Shaping a minibinder against a bacterial histidine kinase domain

We start with a minibinder of 69 residues, whose four helices sit against a helical face of the target. That target is a bacterial protein containing a signal transduction histidine kinase subgroup 3 dimerisation and phosphoacceptor domain, and our sequence may cover just one domain of it.

The starting design: SLEEKKKKMMENYSFLELIKLGKEKNNPEMQKIVNETKKNYKKMDFKERRPYLAKKEKELIDAYLKSQQ

The target: MGAHFNVSLDLPHAGTIASRIVRFVETRSGSEGDGDGELVRIAEEIHDALVGCSMSGENPPEAEARELRERVAALARELVDRIEAVGAAHDRLGQHVRNLFECLELGEEGAEISLRAGEDPSSIQRPV

Computed backbone of the complex, before any changes:
């Protein structure tokens, strides 16, 4: 009797979080002017990658899931770099970033990087 | 009140959550909209995809709320 190893990404939830990130970033960057536009672009790429994969209705093969995780994580790291660079840190945005990384099974990194995105440490124990 | 509920759902539900909702409720109109969206999404230019999804989200929410009346 072998051990059952069940490694899966929570793609529907990740896609929902990505949608919330796009809406949050879009609202803040477009309300007064053009801003740099890169926050919206990066958030849109994250969202498209997750939504496109999820629309198949089937779990992707492990190799494709791993590639998707790596791509989304890299985009999310770039997003956080940009958030810091333009001073867009915010508690809700940080919570979304943490939750996104948790869906990618990168929760340890998510706990650290979410603080850079603005998550208030006092709210860490309130999952989305 | 219906308009407020629609606005709240539009702000809080993503397309992916609406897919799940349509399946859980066995809503045939929602499932039809989801199937149509799946056929068209990857054929579209990247920049057209989010406006298209937003339109389909509204249609899904309308179909859901109609079924609750």
């Amino acid at each position: 009797m072998g051990a059952h190893f069940n490694v899966s990404l929570d793609l529907p939830h990740a896609g929902t979080i990505a949608s919330r990130i796009v809406r949050f970033v879009e609202t803040r960057s477009g309300s007064e002017g053009d801003g740099d536009g890169e926050l919206v672009r990066i958030a849109e790429e994250i969202h498209d990658a997750l939504v496109g994969c999820s629309m198949s209705g089937e779990n992707p093969p492990e190799a494709e899931a791993r590639e998707l995780r790596e791509r989304v994580a890299a985009l999310a790291r770039e997003l956080v770099d940009r958030i810091e660079a333009v001073g867009a840190a915010h508690d809700r945005l940080g919570q979304h970033v943490r939750n996104l990384f948790e869906c990618l099974e990168l929760g340890e990194e998510g706990a650290e990087i979410s603080l850079r995105a603005g998550e208030d440490p006092s709210s860490i124990q309130r999952p989305v | 009140s219906l308009e407020e509920k629609k606005k709240k759902m539009m702000e809080n539900y993503s397309f992916l959550e609406l897919i799940k909702l349509g399946k859980e409720k066995n809503n045939p109109e929602m499932q039809k909209i989801v199937n149509e969206t799946k056929k068209n999404y990857k054929k579209m230019d990247f920049k057209e995809r989010r406006p298209y999804l937003a339109k389909k989200e509204k249609e899904l929410i309308d179909a859901y709320l109609k079924s609750q009346q």

Binder residues F15, K38 and Y41 gather around target M55, while L16 rests against target P12 and S54. Y41 and R49 both engage target D48, and R50 forms salt bridges with target E26 and E44. Throughout, residues belong to the binder unless I assign them to the target, and the parent is the best design so far. All structures and binding effects here are computed, and would need confirming by experiment.

1. Our first mutant carries Y13->M, E17->H and L53->I. Predicted binding is essentially unchanged. E17 only grazes target T16, whereas histidine hydrogen-bonds to it and to the backbone of target P12. M13 brushes target T16, and I53 meets target V51 as leucine does. The added hydrogen bonds bring no net gain, so we keep the starting design.

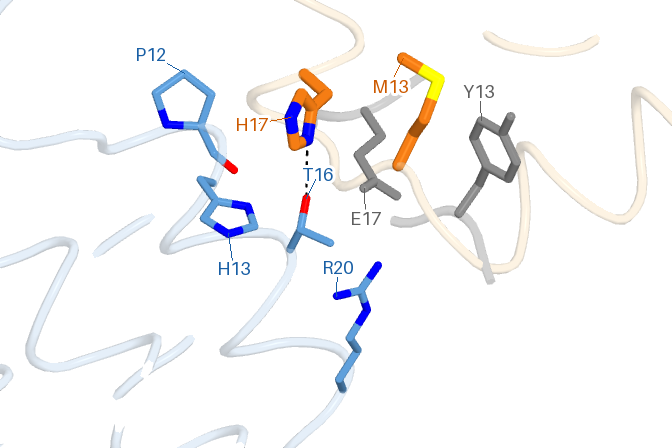
E17->H and Y13->M near target P12, H13, T16 and R20, with old side chains gray, new ones orange and target residues blue. Only one of the repeated predictions is pictured each time, with dashes for its possible hydrogen bonds; the text goes by what most predictions agree on, which may be fewer bonds.

2. Next come Y13->Q, L53->I and E57->Y, and the mutant ranks far lower. Of the three original residues, only L53 has a lasting contact, with target V51. The mutant cannot be placed reliably on the target, so we have no new contacts to tell us which edit is responsible.

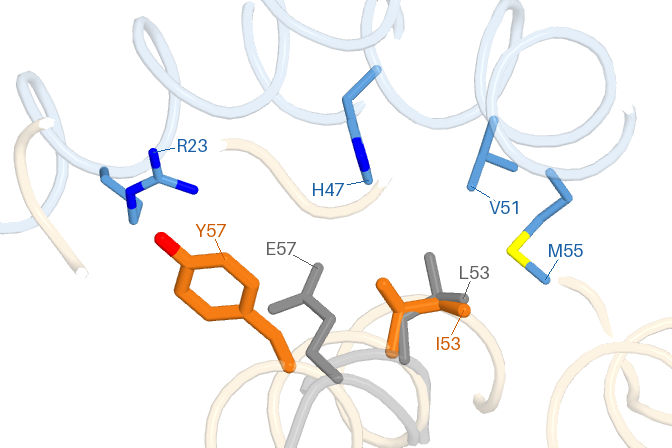
L53->I and E57->Y with target R23, H47, V51 and M55.

3. With K8->A, Q31->L and L53->I, the prediction comes out about level with the parent. Positions 8 and 31 stay off the interface. Isoleucine keeps the contact with target V51 and adds target H47, with no evident benefit in this combination. The parent stays.

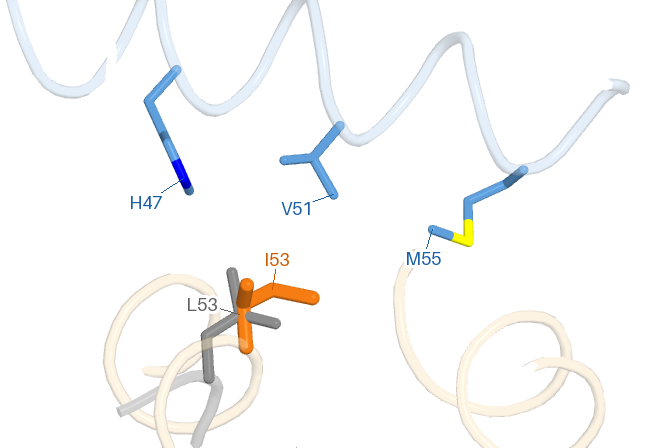
L53->I beside target H47, V51 and M55.

4. Now take L16->P alone. It is predicted to weaken binding greatly. Leucine lies against target P12 and S54, and with proline no dependable binding arrangement emerges. Proline is shorter and constrains the backbone, which may unsettle the start of helix 2 in this particular sequence.

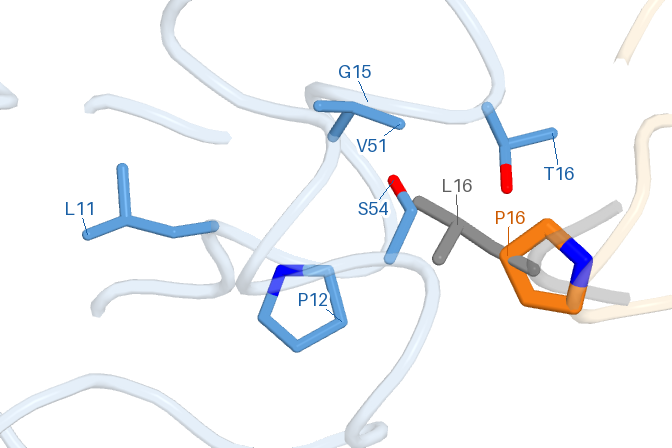
L16->P among target P12, G15, T16, V51 and S54.

5. The mutant with E17->A, K38->I and K42->G comes out behind in the prediction. In the parent, E17 brushes target T16, K38 leans on target M55, and K42 hydrogen-bonds to the backbone of target G52. The new placement is uncertain. Glycine could loosen helix 3, but we cannot separate that from the other edits.

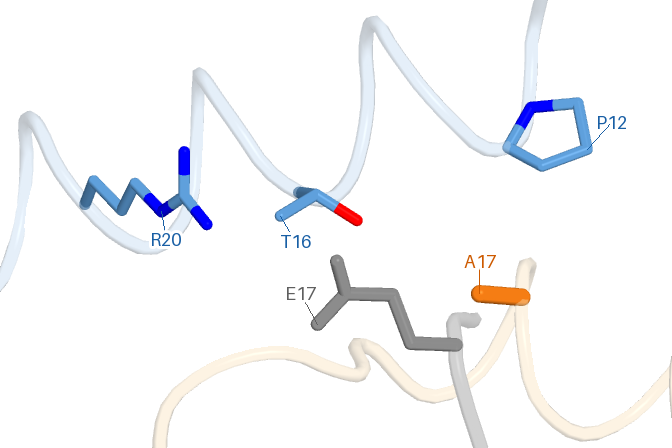
E17->A near target P12, T16 and R20.

6. What about N12->Y, E17->H and K38->F? Predicted binding is reduced. Rings replace two residues that skim target R20 and T16, along with the lysine beside target M55. The larger groups may fit poorly, though without a trustworthy model of the complex that remains a guess.

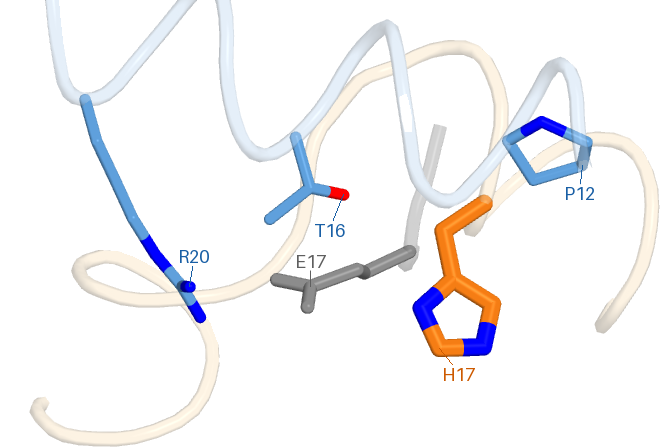
E17->H beside target P12, T16 and R20.

7. The single edit T37->L is far inferior by the score. Threonine makes only glancing contact with target M55, and the leucine mutant finds no convincing position. Leucine usually suits a methionine neighbour, so the trouble may be a lack of room at this spot on helix 3.

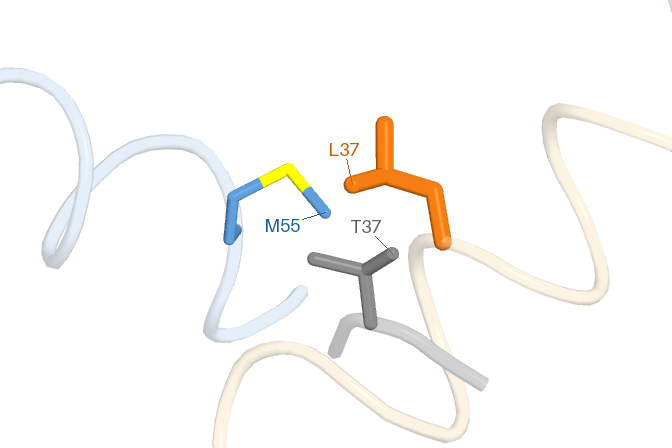
T37->L next to target M55.

8. We now combine L16->P, K20->E and K42->N, and predicted binding is improved. Proline keeps the contacts with target P12 and S54 and adds target V51. Position 20 gives up a faint contact with target P12, while N42 loses the lysine's hydrogen bond to target G52 and just reaches target M55. Elsewhere, E17 gains a hydrogen bond to target H13. Since proline alone fares so badly, one or both companions apparently change how it is accommodated. This mutant becomes the parent.

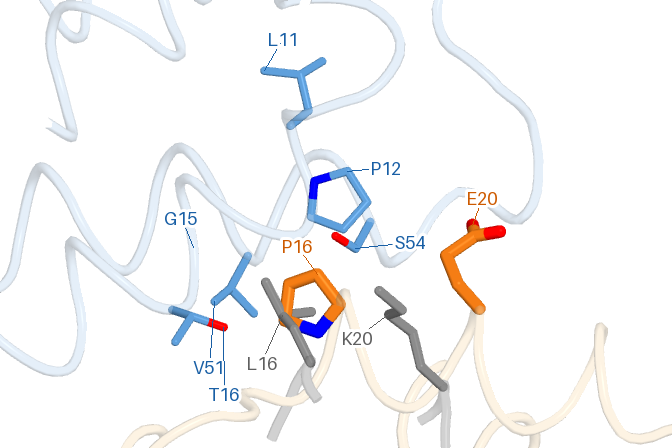
L16->P and K20->E with target P12, G15, T16, V51 and S54.

9. From here, E20->W, Y41->E and F46->N give a mutant that ranks far lower. In the parent, E20 is free of the target, Y41 hydrogen-bonds to target D48 and covers target V51 and M55, and F46 lies across target E44 and D48. The mutant has no reliable placement. Plausibly, it suffers from losing two aromatic surfaces and putting a negative charge near target D48.

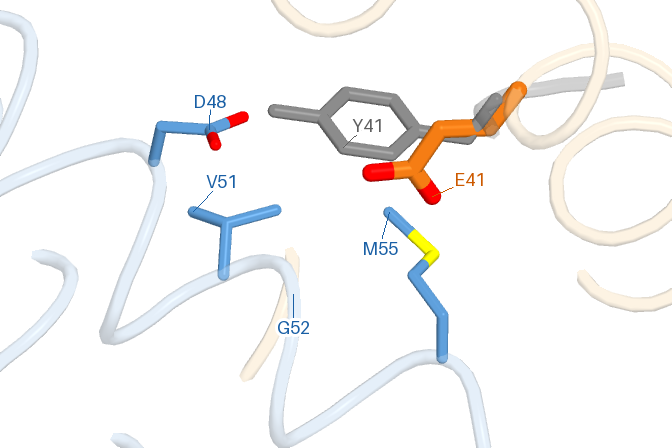
Y41->E laid onto the parent's pose, with target D48, V51, G52 and M55.

10. Together, S14->V, I19->D and R49->I are predicted to weaken binding sharply. S14 hydrogen-bonds with target T16, I19 rests on target S54, and R49 pairs with target D48. We cannot trust the new geometry, but valine lacks serine's hydroxyl and isoleucine cannot form a salt bridge. Either loss could matter, as could the new charge at 19.

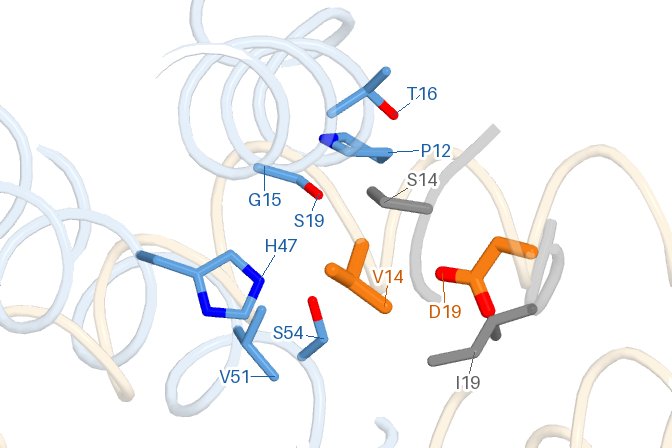
S14->V and I19->D laid onto the parent's pose, near target P12, T16, V51 and S54.

11. With F15->A, P16->V and E20->R, the mutant falls far behind in the prediction. The parent sets F15 against target M55 and P16 against target P12, V51 and S54, while E20 has no stable partner. Disturbing this largely nonpolar patch is one possible cause, although the mutant's own contacts are unresolved.

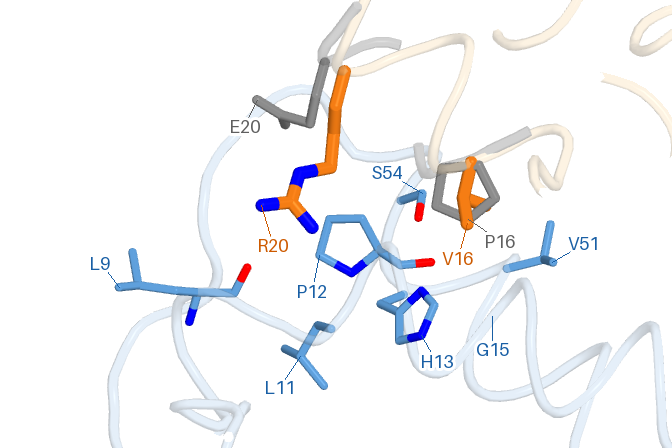
P16->V and E20->R laid onto the parent's pose, near target P12, H13, V51 and S54.

12. Now L53->I comes by itself, and it is predicted to strengthen binding greatly. The side chain trades target V51 for target H47, and the binder shifts. The backbone of Y13 gains a hydrogen bond to target R23, P16 meets target G15, and E17 settles against target T16. In exchange, N12 loses its hydrogen bond to target R20, and S14 loses part of its bonding to target T16. Isoleucine branches closer to the backbone, and that shape may favor a better overall seating. Earlier mutants containing this edit show no gain, so its value seems to depend on the surrounding sequence. We carry it forward.

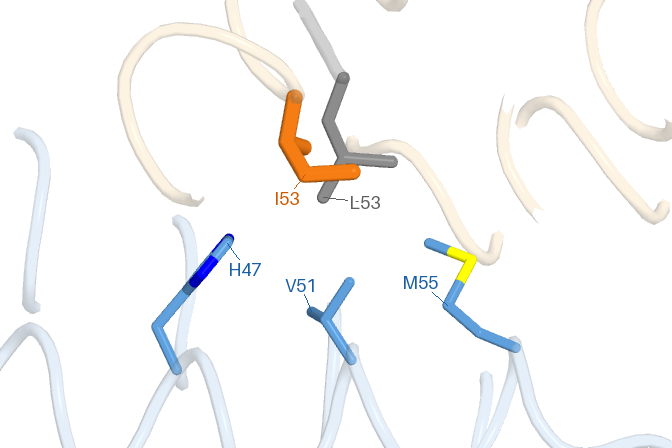
L53->I with target H47, V51 and M55.

13. Our next edits are F15->M, E20->T and N42->R. The result is far inferior by the score. Methionine still meets target M55, position 20 loses a light touch on target P12, and arginine adds hydrogen bonds to target G52 and S56 where asparagine has none. Other contacts appear too, but the links from Y13 to target R23 and from P16 to target G15 vanish. Those losses may outweigh the gains.

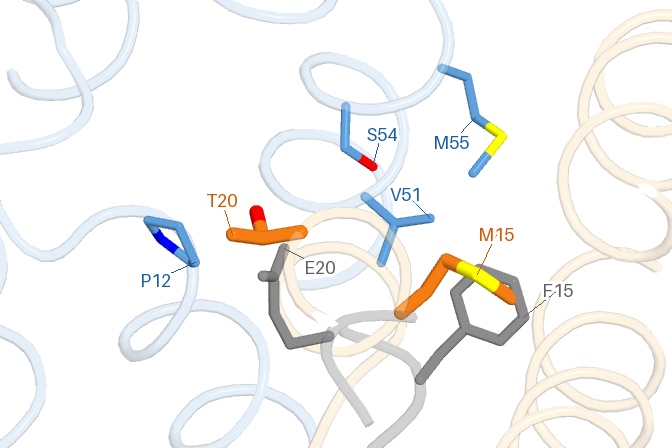
F15->M and E20->T near target P12, V51, S54 and M55.

14. For E17->Y, Y41->F and R49->Q, predicted binding is greatly reduced. Position 17 moves from target T16 to target P12. Phenylalanine keeps the ring against target G52 and M55 but has no hydroxyl for target D48, and glutamine loses the salt bridge to that same aspartate. The binder shifts, again losing its links to target R23 and G15. Depriving target D48 of both polar partners is a likely contributor, though no edit is isolated.

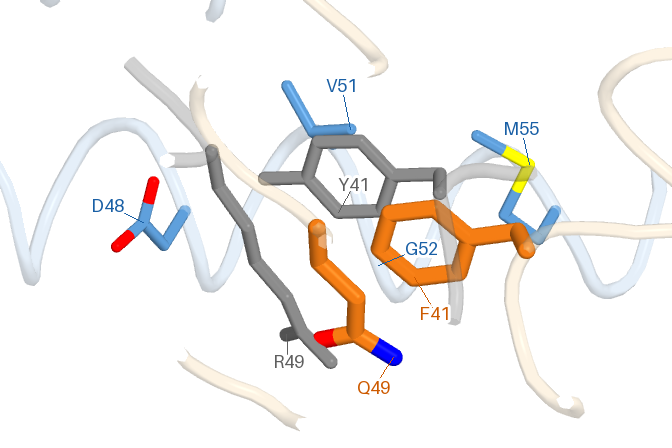
Y41->F and R49->Q with target D48, V51, G52 and M55.

15. Three neighbouring edits, N12->E, Y13->Q and S14->R, make a mutant that ranks much lower. In the parent, this stretch skims target R20 and hydrogen-bonds to target R23 and T16. The mutant's position is unclear. A long, positive arginine may be a poor substitute for serine so close to two target arginines.

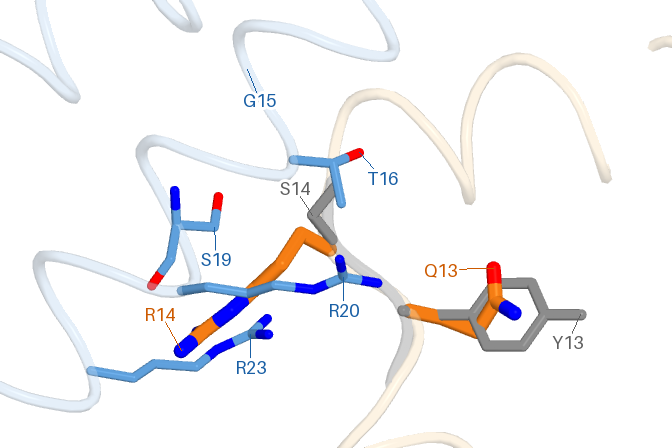
S14->R and Y13->Q laid onto the parent's pose, near target T16, S19, R20 and R23.

16. The combination I19->E, K39->E and A54->K comes out ahead in the prediction. Alanine does not reach the target, but lysine forms a salt bridge with target E26. Position 19 gives up a marginal contact with target S54, and position 39 stays clear of the interface. Elsewhere, N12 and N42 gain hydrogen bonds to target R20 and G52, while S14 loses its bond to target T16. The salt bridge is an attractive explanation, but the credit belongs to the set. This is our new parent.

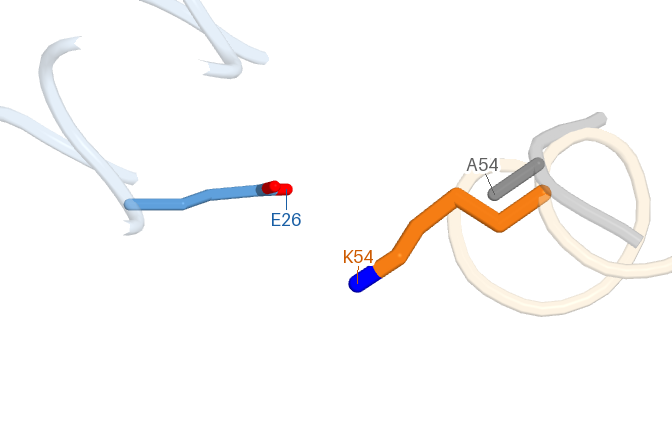
A54->K beside target E26.

17. With Y13->Q, K38->I and Y41->E, predicted binding is severely reduced. The parent uses the backbone of Y13 to hold target R23, both K38 and Y41 to flank target M55, and the Y41 hydroxyl to bond with target D48. No credible complex emerges for the mutant. As in mutant 9, glutamate at 41 may be repelled by the aspartate.

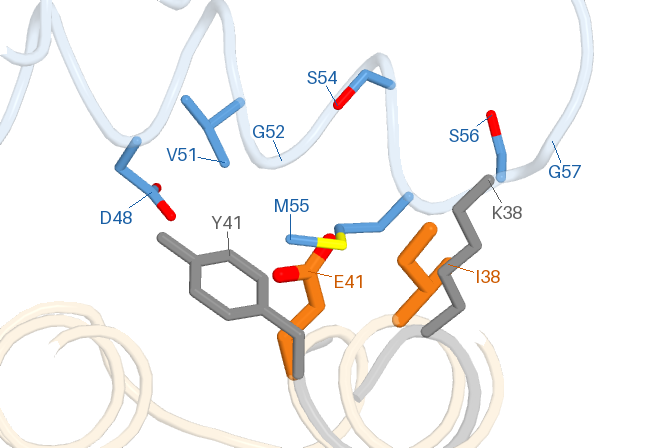
Y41->E and K38->I laid onto the parent's pose, with target D48, V51, G52 and M55.

The best design overall is mutant 16, which ranks far higher than the start and has a confidently predicted interface. It carries L16->P, I19->E, K20->E, K39->E, K42->N, L53->I and A54->K.

Its sequence: SLEEKKKKMMENYSFPELEELGKEKNNPEMQKIVNETKENYNKMDFKERRPYIKKKEKELIDAYLKSQQ

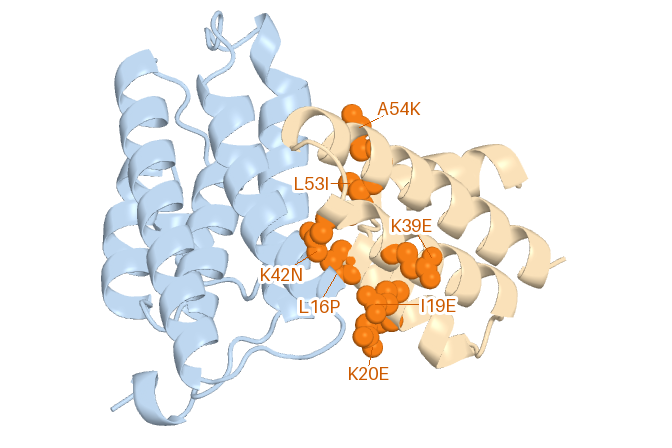
The whole final complex, with the target pale blue, the binder pale orange and side chains that differ from the start as orange spheres.

So what does this target want? The predictions favor a snug, largely nonpolar surround for target M55, supplied by F15, T37, the chain of K38 and the ring of Y41. On the acidic patch, they favor hydrogen-bond donors and positive charges: Y41 and R49 for target D48, and R50 and K54 for target E26, with aromatic F46 lying over target E44, E45 and D48. Target R20 and R23 take acidic partners, E17 and E57, plus backbone hydrogen bonds from N12 and Y13. Compact P16 against target P12 and G15, and branched I53 against target H47, are favored only in a suitable surrounding sequence.

The predictions argue against leucine at 37 and, on the evidence of combined edits, against an acid at 41, removing the partners of target D48, or replacing the small, polar S14. They favor preserving the fit of the whole binder over simply adding hydrogen bonds.